User: Here are an M67 family metallopeptidase from an Acidobacteriota bacterium and a nanobody designed against it.

Target: MGKVITIPNEINQDLIRQAEMESPKECCGLLGGNDGLVSSRYPLLNRAAIPETSYFAAPDELFRAIKLMRERGEELIAIYHSHPKTDPYPSRKDLDMAFYAQAVYLIISLKNDASARAFTIVSPKVSEVEIKII

Starting nanobody: QVQLQESGGGLVQAGGSLRLSCAASGSTLSTYVAGWYRQAPGKEREFVAAIDLRGRTSYADSVKGRFTISRDNAKNTVYLQMNSLKPEDTAVYYCAVFRLTSSPLEYWGQGTQVTVSS

Modelled complex:
């Protein structure tokens, strides 16, 4: 059964703004909501050693975001990060680090115009997830 | 359900070392991010160290270079090696684990006291 993530336009614009503000570093965060519909964005600090080409969410901020998501009655819809200079497709590092099984990974690219694609990753298999902006 | 039991705390002289252990039961730790937090009297619980499923680590600035987190998935245990201890490290140390899934879950240990004498 095909998976669809539905993102309100306002949240989509916030994702793009975060990616632009953090460029040339990758940004990252979580999207929370229910039944595939995103209702909240949880930006996280990227603590990667080379943040221009990788991301590592700060564990203390990740923990706080999870607690808030639970308090709001939300599920995890997607884990997102940005590619300031490359296509919105998982890099080799992204594949190696996609260890949250069953998670959807959303990648925002700033190459040319801003664009986003979403995937499930069961390494090495990558399957695309449809994004619907409303 | 995961149950966590910390051990290895105690009284130690400043400059000394301790190794804390966090043994898990009820489920394997291999699918969890693990971390150590601490709480001194009258203060909020603060982050100390974390280790993800692939062994990447993160540390609070106050402990970098002195503390090392590690995991042994075969023994279902997480460790915190604390070197060059200071009186400021005195606190109750808590082990915590969480898994980022569609319904995230977290578990905490009961804590172990570490006291560093000046």
């Amino acid at each position: 059964m095909g998976k669809v993530i539905t993102i309100p336009n306002e949240i989509n614009q916030d994702l793009i703004r975060q990616a632009e503000m953090e460029s040339p570093k990758e940004c990252c965060g979580l999207l929370g909501g229910n039944d595939g519909l995103v209702s909240s964005r949880y930006p996280l600090l990227n603590r990667a050693a080379i943040p221009e080409t990788s991301y590592f969410a700060a564990p203390d901020e990740l923990f706080r975001a999870i607690k808030l998501m639970r308090e709001r009655g939300e599920e995890l819809i997607a884990i997102y990060h940005s590619h300031p200079k490359t296509d919105p497709y998982p890099s080799r590092k992204d594949l190696d680090m996609a260890f949250y099984a069953q998670a959807v990974y959303l990648i925002i690219s700033l190459k040319n115009d801003a664009s986003a694609r979403a995937f499930t990753i069961v390494s090495p298999k990558v399957s695309e997830v449809e994004i619907k902006i409303i | 359900q995961v149950q966590l039991q910390e051990s290895g705390g105690g009284l130690v002289q400043a400059g000394g070392s301790l190794r804390l252990s966090c043994a898990a039961s009820g489920s394997t730790l291999s699918t969890y991010v693990a971390g150590w937090y601490r709480q001194a009297p009258g203060k909020e619980r603060e982050f100390v160290a974390a280790i993800d499923l692939r062994g990447r680590t993160s540390y609070a600035d106050s402990v970098k270079g002195r503390f090392t987190i590690s995991r042994d998935n075969a023994k279902n245990t997480v460790y915190l090696q604390m070197n060059s201890l200071k009186p400021e490290d005195t606190a109750v140390y808590y082990c915590a684990v969480f898994r980022l899934t569609s319904s995230p879950l977290e578990y905490w240990g009961q804590g172990t006291q570490v006291t560093v004498s000046s």

How does the nanobody sit?

Model: Its CDR3 residues F98, L100 and P104 cover a hydrophobic patch around the target's helical L62, F63 and I66. CDR2 lies against target F56, P59, M97 and F99, while framework F47 and W108 meet target D60 and F63. Numbering is sequential along each chain, not an antibody scheme. All structures and effects on binding here are computational predictions, not measurements.

User: The first trial is E106→S, in CDR3. The glutamate rests against target F63.

Model: It ranks about the same, so the start remains the working design. Serine hydrogen-bonds to target R70, and binder Y37 and A96 pick up F63, perhaps an even trade.

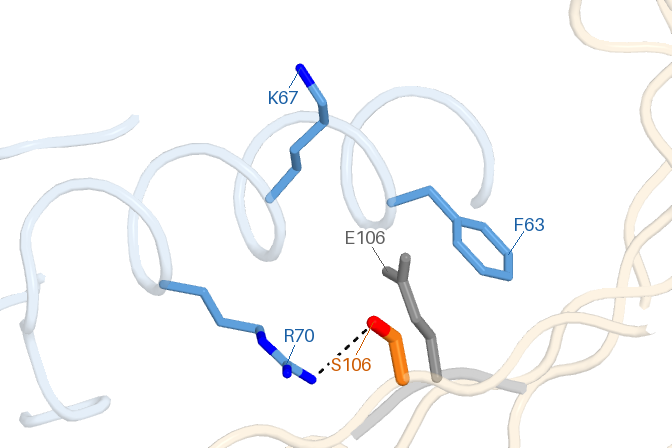
E106→S near target F63, K67 and R70, with the old side chain gray, the new one orange and target residues blue. Dashes in these pictures mark polar contacts in a single prediction; the text follows the consensus of the predictions, so the two can differ.

User: What about L100→F + T101→V + P104→E? L100 nestles among target L62, I66, L76, I79 and Y100, T101 grazes L76, and P104 leans on I66.

Model: The variant ranks lower and is dropped. The prediction cannot place it reliably. A charge beside the hydrophobic patch may be costly, but no replacement can be singled out.

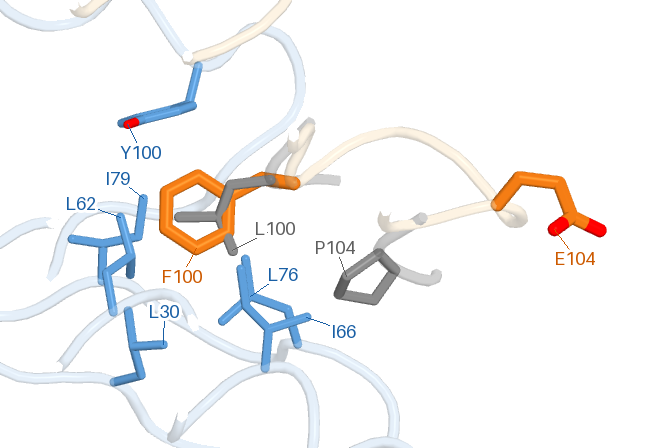
L100→F + P104→E laid onto the earlier pose, near target L62, I66, L76, I79 and Y100.

User: And R54→L + E106→K? In CDR2, R54 hydrogen-bonds to the target's D96 backbone and touches M97 and F99. E106 meets target F63.

Model: This pair ranks lower, with an uncertain pose, and is left behind. Lysine might be repelled by target K67 and R70, though the lost arginine could also matter.

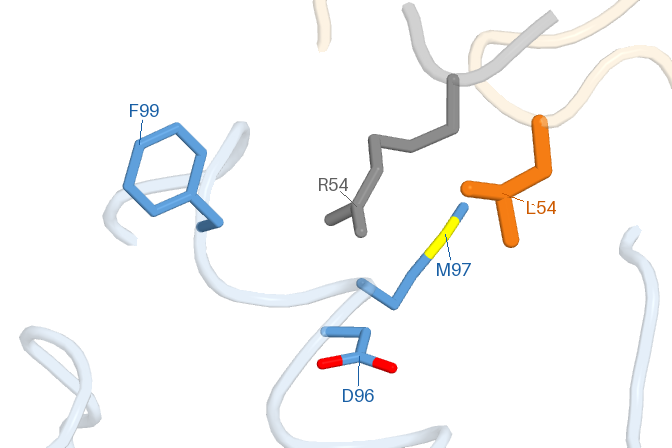
R54→L near target D96, M97 and F99.

User: L53, also in CDR2, lies against target F99. What does L53→F do?

Model: The ranking holds level, and leucine stays. The ring adds target Y100, but binder S58 and E106 lose contacts, which may offset the gains.

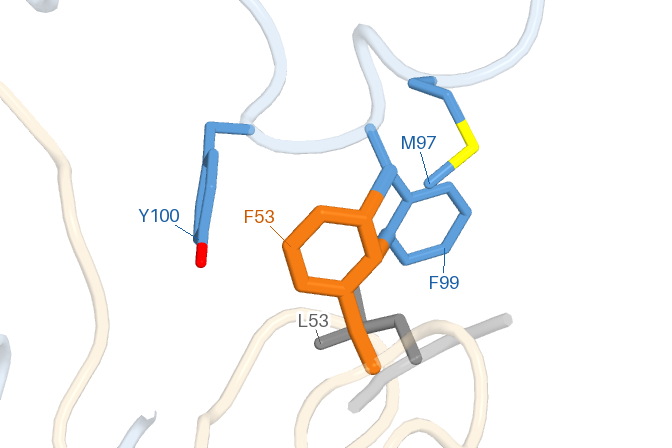
L53→F near target M97, F99 and Y100.

User: Next is F98→L, where the ring covers target L62, F63 and I66.

Model: It ranks higher and becomes the working design. Leucine keeps all three partners, and binder Y37 and A96 reach F63. That shift also appears in the level trials, so the contacts leave the gain unexplained.

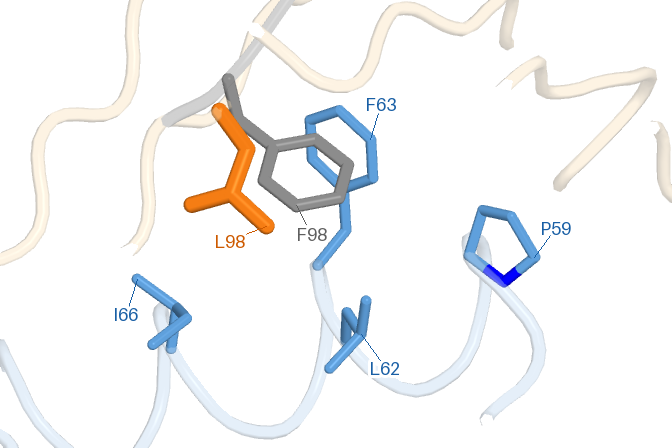
F98→L near target P59, L62, F63 and I66.

User: Now L98→F + T101→S + P104→G. L98 covers those same residues, and T101 skims target L76. P104 touches target I66 and L76, its backbone hydrogen-bonding to R70.

Model: Together they rank lower and are set aside. Glycine keeps the R70 bond, but positions 98 and 104 both lose I66, and binder S102 loses its backbone bond to target L76. Those losses may outweigh a new salt bridge from binder E106 to target K67.

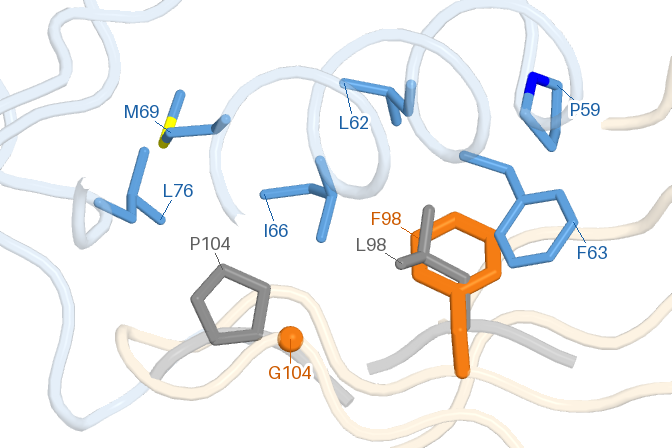
L98→F + P104→G near target L62, F63, I66 and L76.

User: How about P104→G + E106→L? The proline has the contacts just described, while E106 only brushes target F63, I66, K67 and R70.

Model: The pair ranks higher, and both carry forward. Glycine makes little contact, but leucine settles against target F63 and K67, plausibly suiting the ring and the lysine's hydrocarbon stem. Binder V33, Y37 and A50 gain contacts too. Neither replacement's share is isolated.

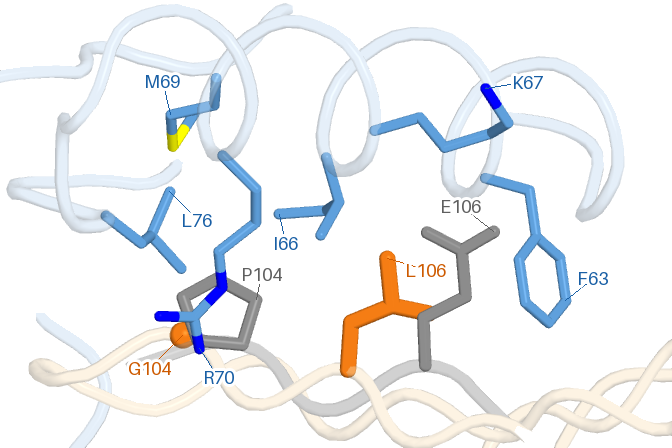
P104→G + E106→L near target F63, K67, R70 and L76.

User: Then D52→N + G104→L. D52, in CDR2, sits against target P59, and G104 hardly reaches target R70 and L76.

Model: This ranks far lower and is discarded. Leucine touches target I66, M69, R70, E75 and L76, yet binder L100 loses target I79, and the framework loses K67. Asparagine only skims P59. Either added bulk or the lost aspartate could be responsible.

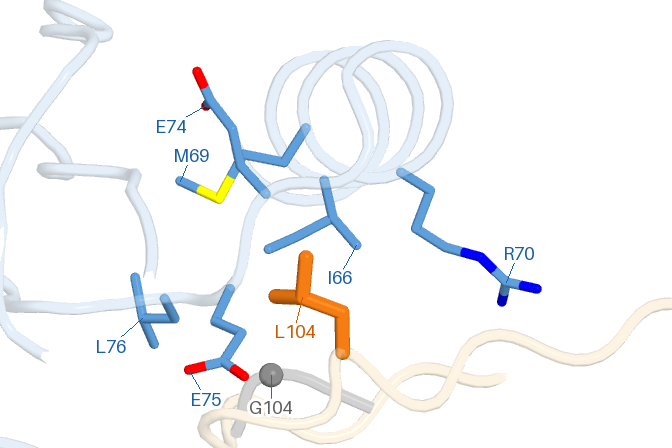
G104→L near target I66, M69, R70, E75 and L76.

User: What of T101→S alone? The threonine just grazes target L76.

Model: There is no real change, so threonine stays. Serine grazes L76 too, suggesting the methyl group contributes little.

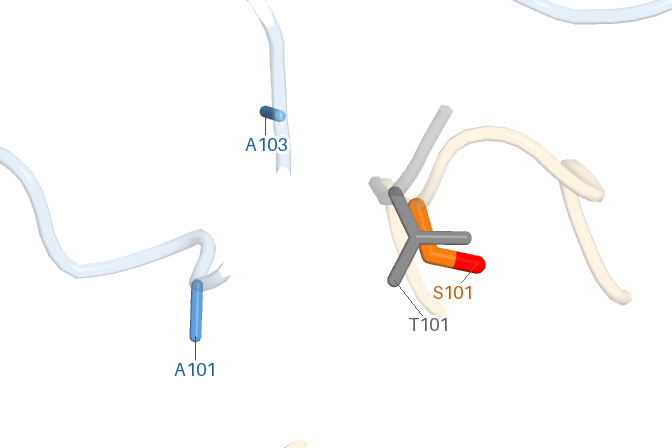
T101→S near target A101 and A103.

User: In CDR1, V33 touches target P59, F63 and Y100. How does V33→H fare?

Model: It ranks far lower, and valine is kept. Histidine hydrogen-bonds to Y100 but gives up the nonpolar contacts, while binder A50 loses target F63. A larger, polar ring probably fits poorly here.

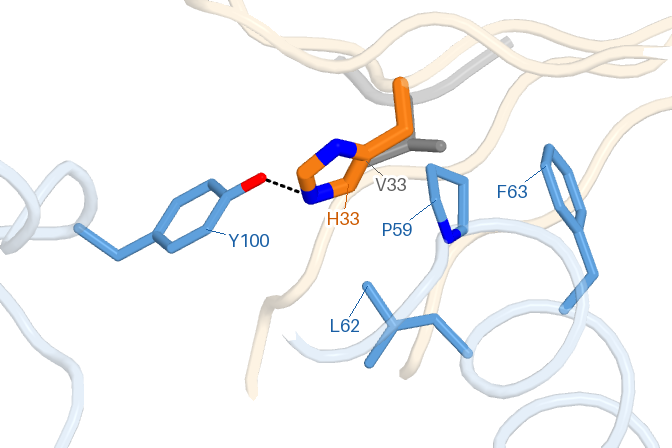
V33→H near target P59, L62, F63 and Y100.

User: Consider D52→N + R54→A, whose current residues meet target P59 and F99, respectively.

Model: The combination ranks far lower and goes no further. Alanine still reaches F99, while asparagine again loosens against P59. Two poor results sharing D52→N cast suspicion on it without isolating it.

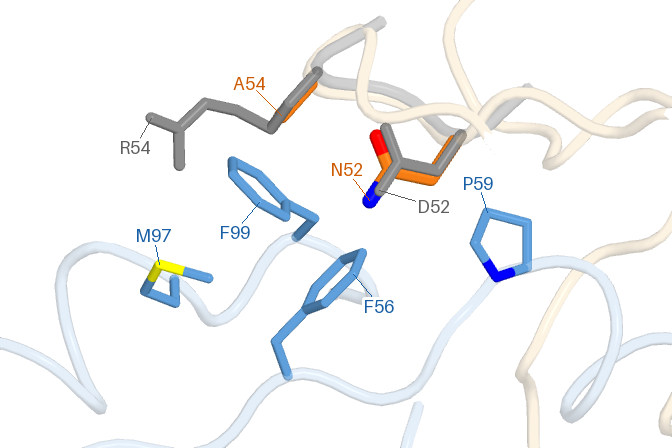
D52→N + R54→A near target F56, P59, M97 and F99.

User: And R54→L + L98→F? R54 rests on target F99, and L98 on target L62, F63 and I66.

Model: This ranks higher, giving a new working design. L54 meets target M97 and Y100, F98 keeps the three helix partners, and binder T101 gains target Q102. Both replacements appeared in lower-ranking combinations, so their effect seems to depend on the surrounding residues.

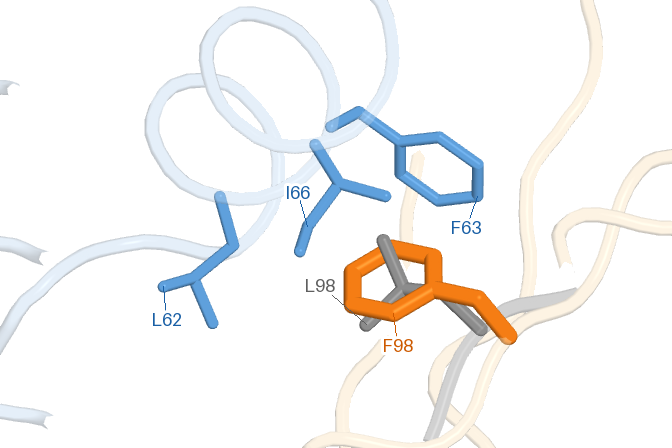
L98→F near target L62, F63 and I66.

User: A50, in CDR2, tucks against target P59 and F63. What happens with A50→P?

Model: It ranks far lower, so alanine remains. Proline loses F63, and binder S58 loses P59 and its hydrogen bond to the target's D60 backbone. Rigid and lacking a backbone NH, proline may distort this part of the nanobody.

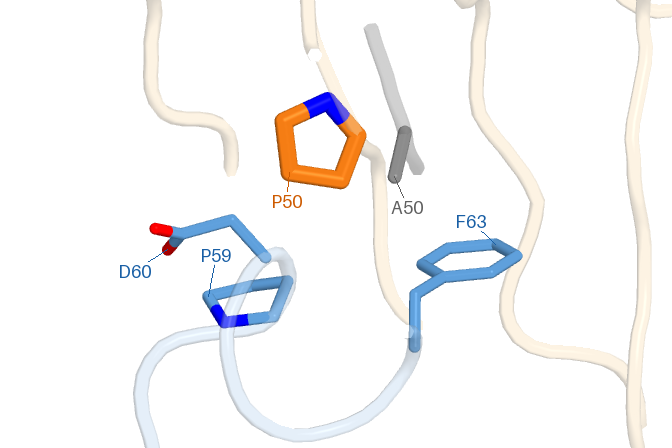
A50→P near target P59, D60 and F63.

User: With T101 now against target Q102, what does T101→S do?

Model: The two rank about equally, and the working design stands. Serine touches target L76 and Q102 only lightly, so the threonine's closer contact appears dispensable.

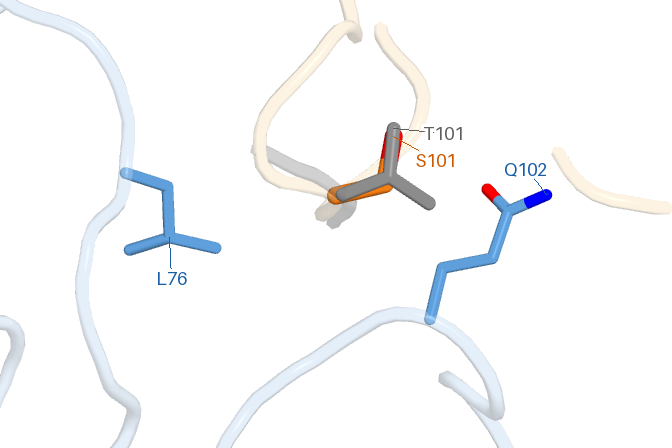
T101→S near target L76 and Q102.

User: Next, L54→R + L100→F + T101→S. On the target, L54 touches M97 and Y100, L100 touches L62, I66, L76, I79 and A101, and T101 touches Q102.

Model: The trio ranks higher and is adopted. R54 returns to target F99, and S101 keeps Q102. F100 sits among target L30, L76, I79, Y100 and A103, while binder S103 gains backbone hydrogen bonds to target R70 and L76. The ring may fill this hollow better, though it is not tested alone and featured in an earlier trio that ranked lower.

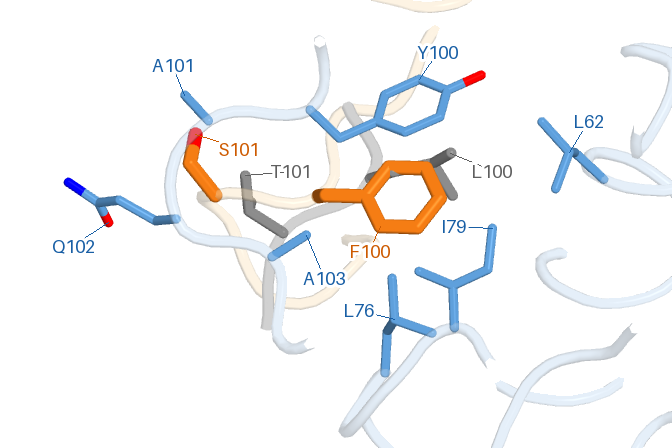
L100→F + T101→S near target L76, I79, Y100, Q102 and A103.

User: What about L106→N, where leucine lies against target F63 and K67?

Model: It ranks far lower, with no dependable pose, and leucine stays. Lost nonpolar contact is a likely cause. Polar residues were tolerated here at the start, so the preference may belong to this later design.

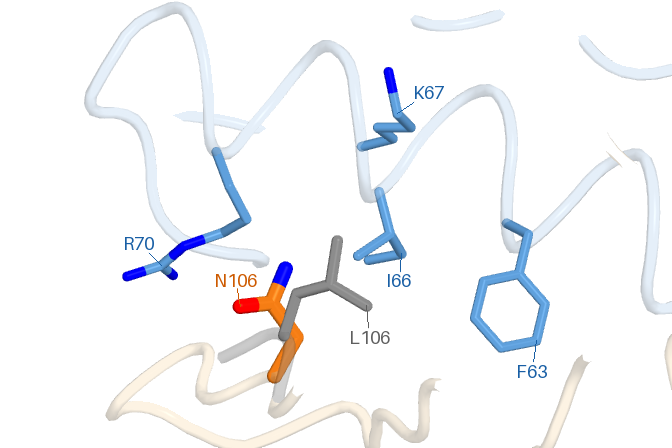
L106→N laid onto the earlier pose, near target F63, I66, K67 and R70.

User: And D52→E? The aspartate still sits against target P59.

Model: Glutamate ranks far lower and is not kept. No pose emerges clearly. Since the charge is unchanged, the aspartate's short length and shape probably matter.

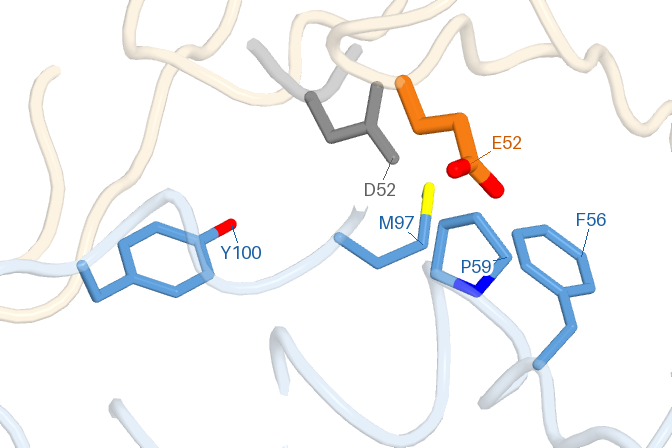
D52→E near target F56, P59, M97 and Y100.

User: Which design is best overall, and what does this target want?

Model: The best carries L100→F + T101→S + P104→G + E106→L relative to the start, with R54 and F98 restored. It ranks far higher than the start, and its predicted interface is confident.

Final nanobody: QVQLQESGGGLVQAGGSLRLSCAASGSTLSTYVAGWYRQAPGKEREFVAAIDLRGRTSYADSVKGRFTISRDNAKNTVYLQMNSLKPEDTAVYYCAVFRFSSSGLLYWGQGTQVTVSS

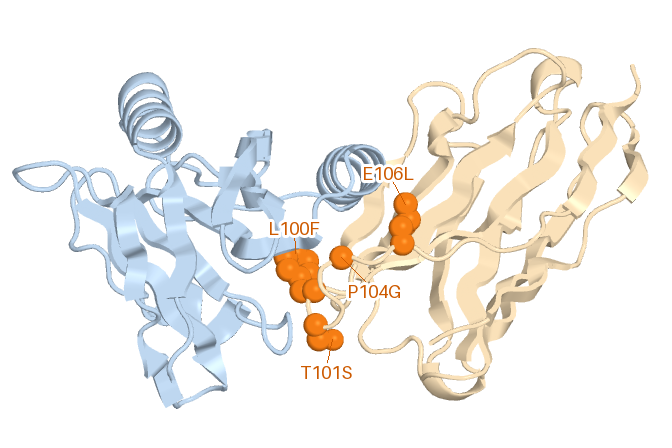
The whole final complex, with the target pale blue, the binder pale orange and side chains that differ from the start as orange spheres.

The predictions favor nonpolar cover for the target's L62, F63 and I66, with phenylalanine or leucine at binder position 98, leucine at 106, and compact V33 and A50. They favor a large hydrophobic residue at binder 100, phenylalanine in the best design, toward target L76 and I79. Binder S103 adds backbone bonds to target R70 and L76, and S58 hydrogen-bonds to target D60.

They also favor keeping binder D52 against target P59 and, less certainly, glycine at 104. Binder positions 53 and 101 tolerate conservative replacements, and 54 takes arginine or leucine depending on context. The replacements to avoid are V33→H, A50→P, D52→E and L106→N, with D52→N and larger residues at 104 suspect only from combined trials.